# A nanobody on the helices of a prophage protein

The surface this nanobody covers, on a prophage protein from Enterobacterales, consists of two helical stretches and the loop between them. It mixes acidic side chains with methionine, alanines and histidines.

Target sequence: MHKQTFEAICHAENARALNLQAIAVLDMWMDTLTNHDEYEANKVAAIHTLIHAALEHIQKATEVRHVA

Starting nanobody: EVQLVESGGGVVQPGRSLRLSCAASGFAFKFYNMHWVRQAPGKGLEWIGNIDFEGDTDYNPSLKSLVTISRDDSTNTLYLQMNSLRAEDTAIYYCARGPPLYDSSTDLGGFSSWGKGTLVTVSS

Co-folded model of the target and the binder:
Amino acid sequence: MHKQTFEAICHAENARALNLQAIAVLDMWMDTLTNHDEYEANKVAAIHTLIHAALEHIQKATEVRHVA
Amino acid sequence: EVQLVESGGGVVQPGRSLRLSCAASGFAFKFYNMHWVRQAPGKGLEWIGNIDFEGDTDYNPSLKSLVTISRDDSTNTLYLQMNSLRAEDTAIYYCARGPPLYDSSTDLGGFSSWGKGTLVTVSS
Repeated sequence: MHKQTFEAICHAENARALNLQAIAVLDMWMDTLTNHDEYEANKVAAIHTLIHAALEHIQKATEVRHVA
Repeated sequence: EVQLVESGGGVVQPGRSLRLSCAASGFAFKFYNMHWVRQAPGKGLEWIGNIDFEGDTDYNPSLKSLVTISRDDSTNTLYLQMNSLRAEDTAIYYCARGPPLYDSSTDLGGFSSWGKGTLVTVSS
């Protein structure tokens, strides 16, 4: 009912916060790499892209409330 | 160590064009969103625009017709082309490194490294 919907939104918001923390760690990881670390940088970039895509899904899940 | 070194500044006459360069080293330049910012005497910082890691540009609307930002990932160099310079364009011009990849700039405090700046003086 209302409680289950509220709990689901809270879980999604918590997941969003954890994914933002993961992005911050990936940014810090990228910051340790130079232009000579292209292979490793490509791996960090791939993970970064996946986490960003997950954030987009979480954002949509928390915004879908007024679709008629 | 991350370094950003601007060059190409100097004294220019009104109506002329000028191309500034920013040489980047010590980081994986091609994955970073890069910005140009300026500060006129006695004024605050004014964002000029950016170029993201994919090459797409976004500009301050008040400057869009006057500036073009480009990047060369093979030489780790960021460029600012300025046209039809006016006395009000007198400023210190900085390049700045934004966040990488799709962590698109939150502006302001999102710039992790700055150059020392290059002075452009448009003298009448």

Numbering runs sequentially along each chain, without an antibody scheme. Every structure and ranking here comes from computation, not from measurement.

The binder uses its CDR1 and CDR3 loops. In CDR1, Phe31 rests on target Met30, Ala41, Asn42 and Ala45, while Lys30 pairs with target Glu38. In CDR3, Arg97 pairs with target Asp31, and residues 100 to 103 lie along the helices. Each step changes the parent sequence, meaning the best binder so far.

## CDR1 and CDR3 across the helices

Q: How should p.Ala28Val with p.Asp103Ser rank against the parent sequence?

A: Above it in predicted binding, and both changes carry forward. Where Ala28 only grazes the target, valine nestles against target Met30, Leu33, Thr34 and Ala41. Asp103 touches target Ile23 but sits near the negative target Asp27, whereas serine hydrogen-bonds to target Asp27 and His48. Binder Lys30 adds a hydrogen bond to target Asn42. Fuller packing and less repulsion may both contribute.

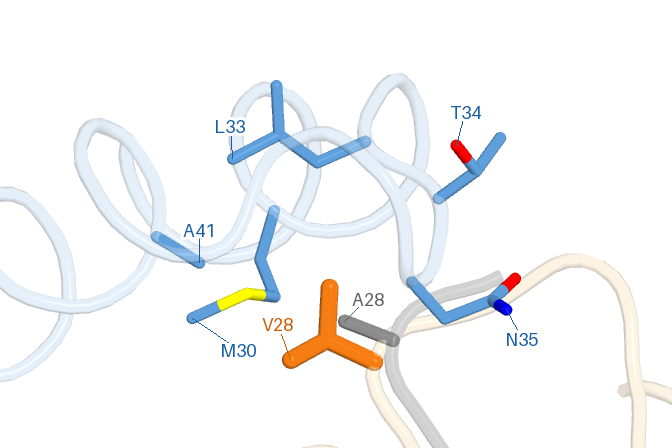
p.Ala28Val beside target Met30, Leu33 and Ala41, with the old side chain gray, the new one orange and target residues blue. These views use one predicted model apiece and draw its polar contacts as dashes; some don't hold up in repeat predictions, and the text doesn't count them.

Q: If we make p.Pro99Gly, do we lose affinity?

A: No, predicted affinity rises, and Gly99 joins the parent sequence. Neither residue keeps contact with the target, so contacts do not explain this. Glycine's flexible backbone may help CDR3 settle.

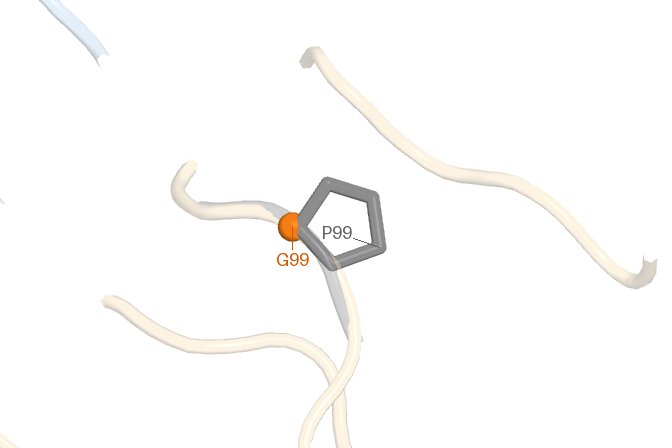
p.Pro99Gly, with no target residue near enough to draw.

Q: Is binding gained or reduced with p.Val28Ser and p.Ser103Lys?

A: Greatly reduced, by prediction. The variant has no reliable placement, so its contacts are unknown. Serine may forfeit valine's nonpolar packing, and lysine may be too long for the spot by target Asp27 and His48.

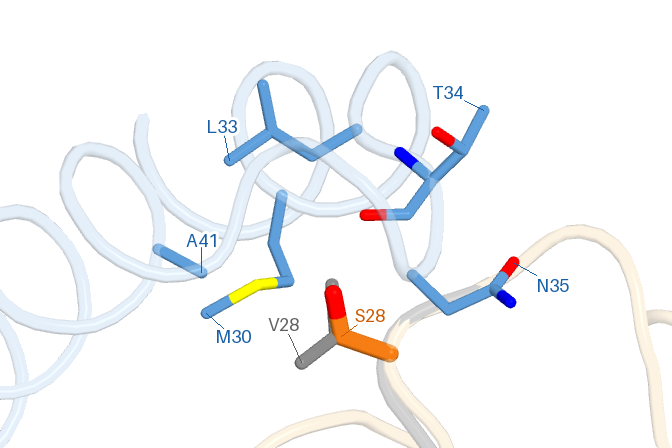
p.Val28Ser laid onto the parent's pose, near target Met30, Leu33 and Ala41.

Q: Does p.Gly26Ser with p.Tyr102Leu raise binding?

A: It doesn't; predicted binding drops sharply. Ser26 lacks glycine's backbone hydrogen bond to target Asn35. Tyr102 spans target His48, Thr49 and His52, while leucine reaches only His52. Binder Lys30 also stops packing against target Glu38. This step cannot apportion the loss.

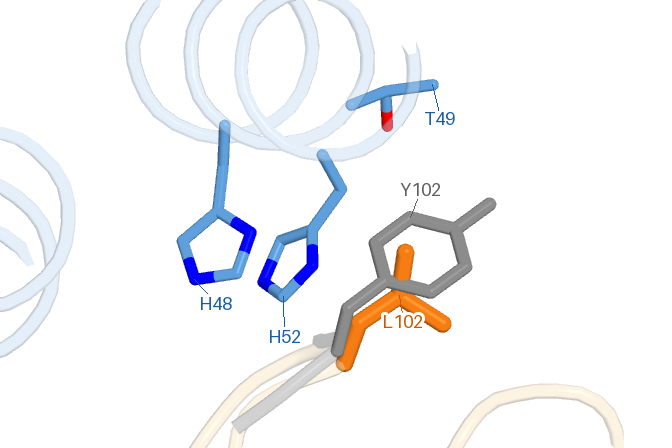
p.Tyr102Leu beside target His48, Thr49 and His52.

Q: Is binding lower or higher after p.Phe31Tyr and p.Gly99Pro?

A: Much lower, as modelled. Tyr31 keeps phenylalanine's contacts and adds a hydrogen bond to target Asn42, while position 99 still has no lasting contact, so the contacts leave this unexplained. Proline undoes an earlier gain, and burying a hydroxyl may cost something too.

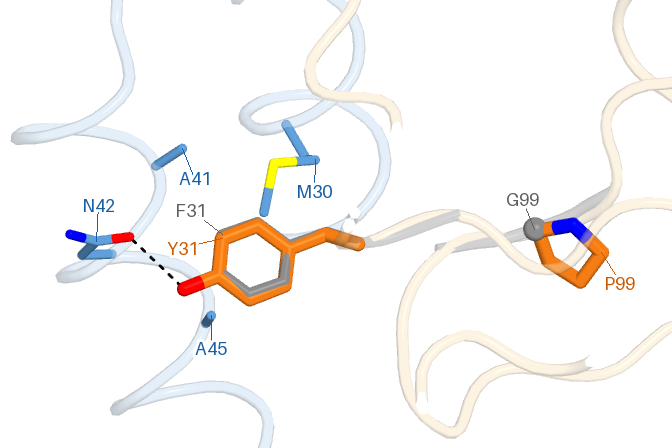
p.Phe31Tyr and p.Gly99Pro, with target Met30, Ala41, Asn42 and Ala45.

Q: Where does p.Val28Ala with p.Ser103Asn rank against the parent sequence?

A: Far below it in predicted binding. Alanine merely brushes the patch valine fills, and Asn103 hydrogen-bonds to target Asp27 but misses His48. Binder Phe27 gains a backbone hydrogen bond to target Asn35, while binder Lys30 loses its packing against target Glu38. Either change could be responsible.

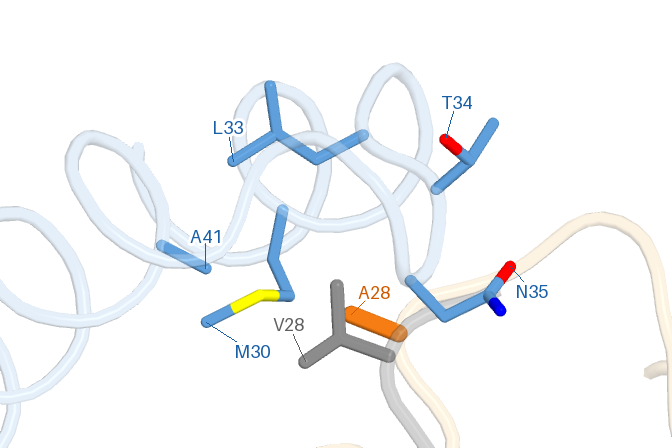
p.Val28Ala beside target Met30, Leu33 and Ala41.

Q: If we make p.Leu101Val, do we lose affinity?

A: Yes, predicted affinity falls. Both side chains touch target Ala45 and His48, but binder Tyr102 loses its contact with that histidine. Valine, shorter and branched nearer the backbone, may support its neighbour less well.

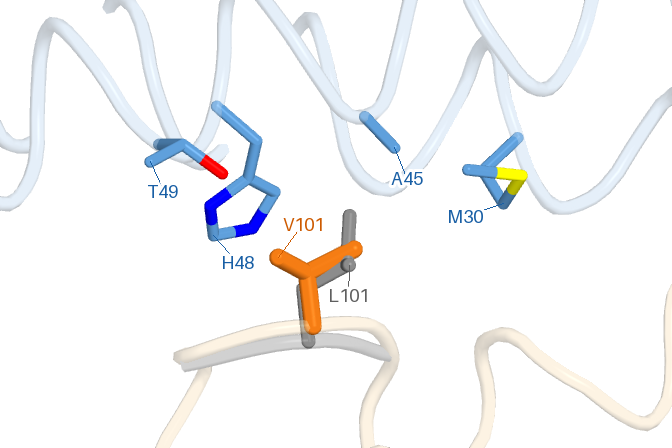
p.Leu101Val beside target Ala45 and His48.

## The target's loop and its histidine patch

Q: Is binding gained or reduced with p.Gly26Leu and p.Gly110Ser?

A: Gained, in the prediction, and both changes enter the parent sequence. Leu26 only skims target Leu33 and Thr34, giving up glycine's hydrogen bond to target Asn35. That asparagine instead bonds to the binder's Phe27 backbone and framework Asn76. Position 110 has no persistent contact either way. The rearranged bonds may help, though neither change is tested alone.

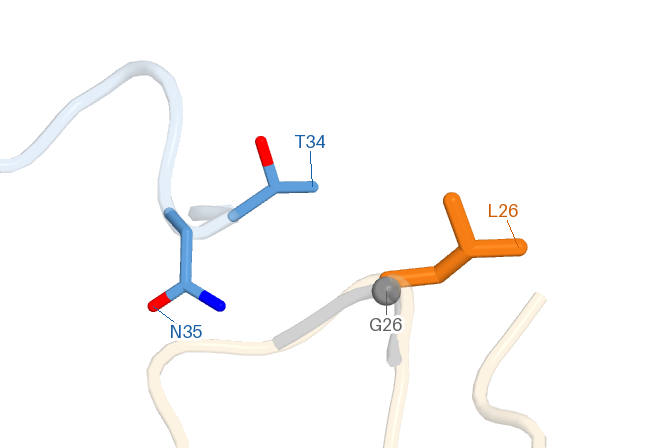
p.Gly26Leu beside target Thr34 and Asn35.

Q: Does p.Tyr102Leu on its own raise binding?

A: It doesn't; it lowers predicted binding greatly. Leucine keeps target His52 but lets go of His48 and Thr49. This change alone suffices for a large loss, probably because leucine lacks the ring's reach and flat face.

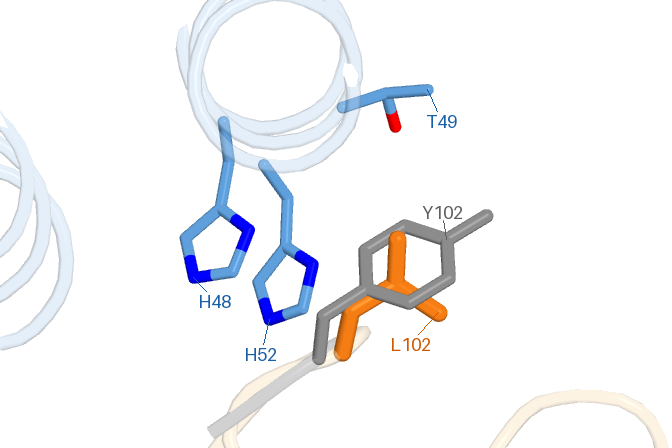
p.Tyr102Leu with target His48, Thr49 and His52.

Q: Is binding lower or higher after p.Tyr102Ser?

A: Far lower, as computed. Serine likewise retains only target His52, and binder Phe27 and Asn76 lose their bonds to target Asn35. A hydroxyl without the ring appears to be a poor substitute.

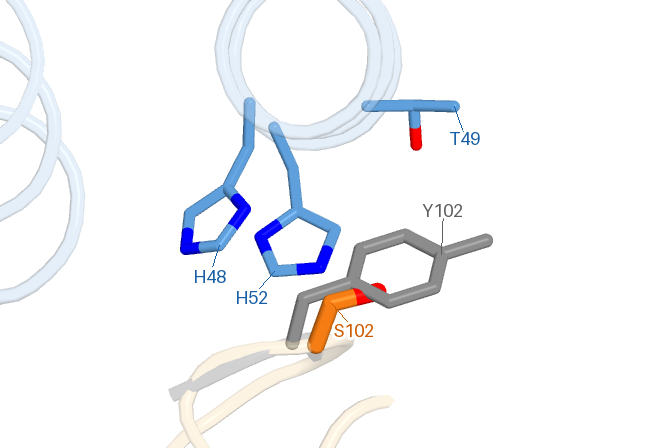
p.Tyr102Ser with target His48, Thr49 and His52.

## Around target Met30

Q: How should p.Phe29Ser with p.Pro100Tyr rank against the parent sequence?

A: Far below it in predicted binding, with no dependable bound structure. In the parent sequence, Phe29 hardly reaches target Asn35, and Pro100 leans on target Asp27. Removing phenylalanine might unsettle CDR1, or tyrosine might crowd the helix.

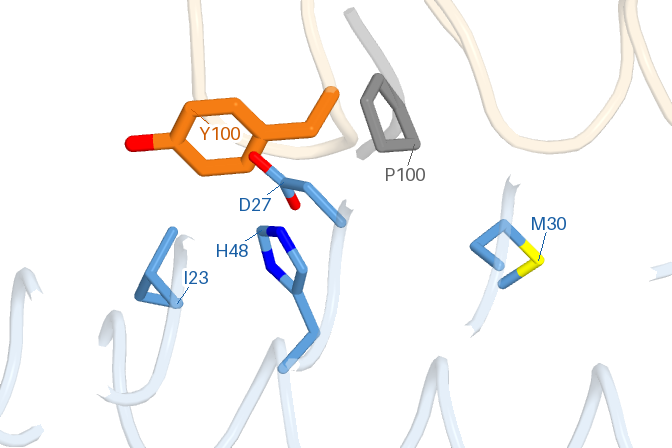
p.Pro100Tyr laid onto the parent's pose, near target Ile23, Asp27, Met30 and His48.

Q: If we make p.Val28Ser and p.Leu101Gln, do we lose affinity?

A: Yes, predicted affinity falls steeply, and the binder's placement becomes uncertain. Val28 ordinarily covers the patch around target Met30 and Leu33, and Leu101 covers target Ala45 and His48. Polar replacements plausibly gain less from leaving water to lie there.

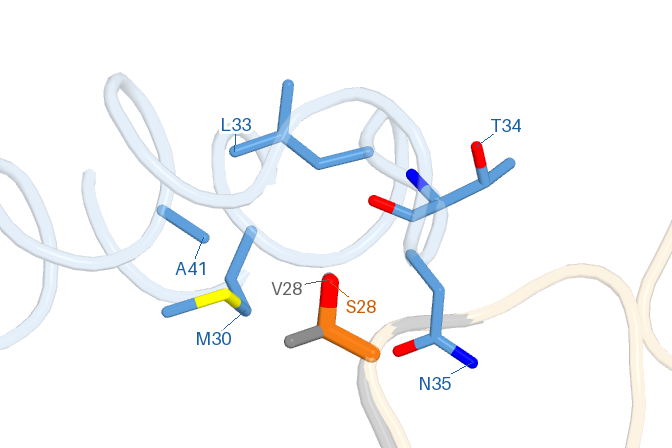
p.Val28Ser laid onto the parent's pose, beside target Met30, Leu33 and Thr34.

Q: Is binding gained or reduced with p.Leu26Asn and p.Val28Tyr?

A: Neither; predicted binding is about the same, and the parent sequence stays. Asn26 is as peripheral as leucine. Tyr28 leaves target Met30, lies against target Thr34, Asn35, Glu38 and Ala41, and bonds backbone to backbone with target Leu33. Binder Pro100 picks up target Met30, binder Phe29 replaces Phe27 in bonding to target Asn35, and binder Lys30 loses its salt bridge. These trades seem to cancel.

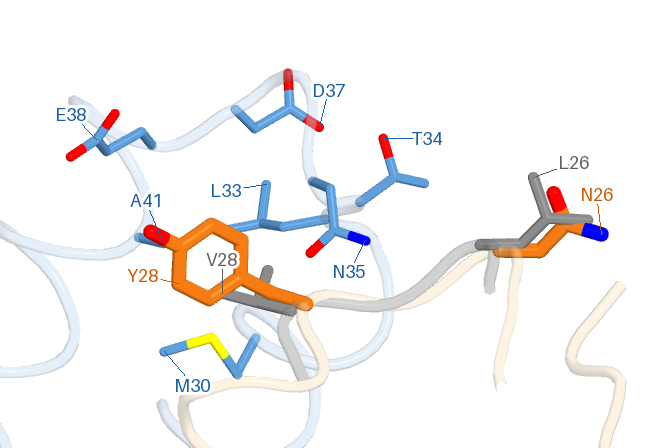
p.Val28Tyr and p.Leu26Asn, with target Leu33, Thr34, Asn35 and Glu38.

Q: Does p.Phe31Tyr with p.Leu101Phe raise binding?

A: It doesn't; modelled binding is much weaker. Both positions keep their partners, with Tyr31 adding a hydrogen bond to target Asn42 and Phe101 reaching target Met30. Binder Leu26 and Lys30 gain hydrogen bonds too. However, binder Phe27 and Asn76 release target Asn35, and binder Tyr102 leaves target Thr49. The added bulk may shift how the binder sits.

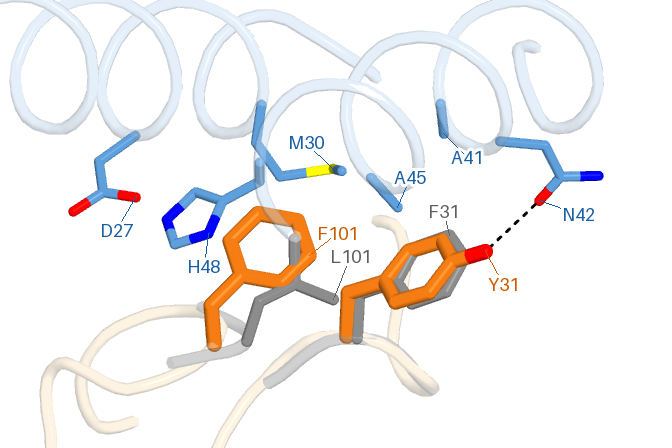
p.Phe31Tyr and p.Leu101Phe, with target Met30, Asn42, Ala45 and His48.

## The aspartates and the rim

Q: Is binding lower or higher after p.Arg97Glu and p.Ser103Tyr?

A: Much lower, by prediction, and no trustworthy complex emerges. Glutamate would replace the salt bridge to target Asp31 with repulsion, while tyrosine may not fit where serine bonds to target Asp27 and His48. Their separate effects are unknown.

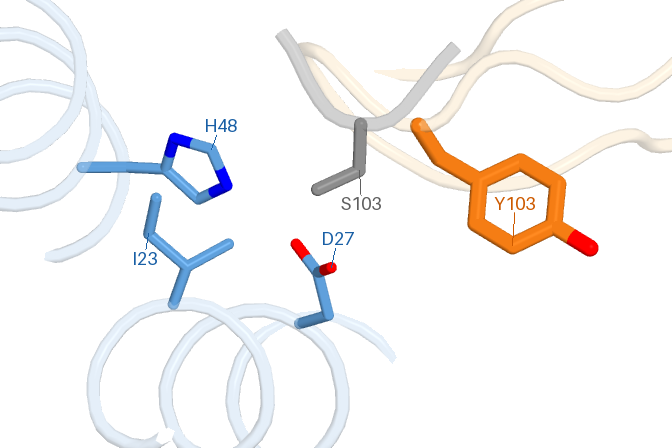
p.Ser103Tyr laid onto the parent's pose, near target Ile23, Asp27 and His48.

Q: Where does p.Leu26Lys rank against the parent sequence?

A: About level in predicted binding, so leucine stays. Both side chains just brush target Leu33 and Thr34, suggesting an edge exposed enough to accept a charge.

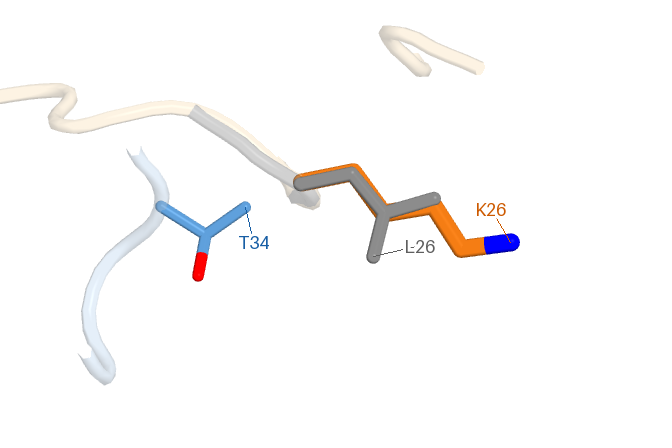
p.Leu26Lys beside target Thr34.

## The whole interface

The best design carries p.Gly26Leu, p.Ala28Val, p.Pro99Gly, p.Asp103Ser and p.Gly110Ser. Its predicted binding ranks far above the start's, and its interface is modelled with confidence.

Final nanobody: EVQLVESGGGVVQPGRSLRLSCAASLFVFKFYNMHWVRQAPGKGLEWIGNIDFEGDTDYNPSLKSLVTISRDDSTNTLYLQMNSLRAEDTAIYYCARGGPLYSSSTDLGSFSSWGKGTLVTVSS

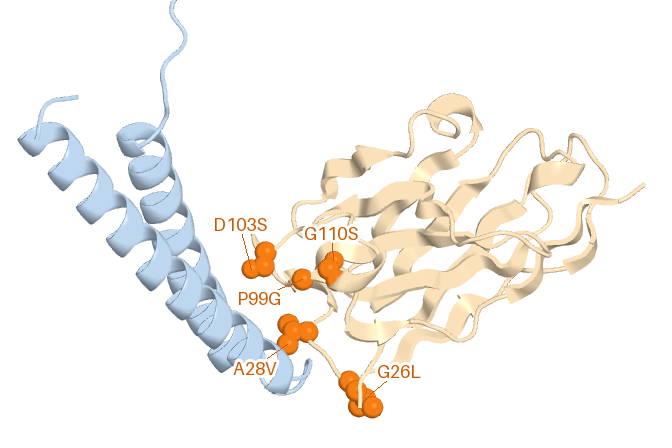
The final complex, with the target pale blue, the binder pale orange and side chains that differ from the start as orange spheres.

The predictions favor a binder with nonpolar packing from Val28, Phe31 and Leu101, plus Tyr102 stretched across target His48, Thr49 and His52. Around these, binder Lys30 and Arg97 offer positive charges to target Glu38 and Asp31, and a small, neutral Ser103 bonds to target Asp27 and His48. Binder Tyr32 and Pro100 add packing, while Phe27 and Asn76 hold target Asn35. Glycine is preferred to proline at binder position 99, and position 26 accepts leucine or lysine.

The predictions disfavor shrinking binder Tyr102 or Leu101. With less certainty, since these changes come in pairs, they also disfavor alanine or serine at 28, tyrosine at 31 or 100, a negative charge at 97, and charge or bulk at 103.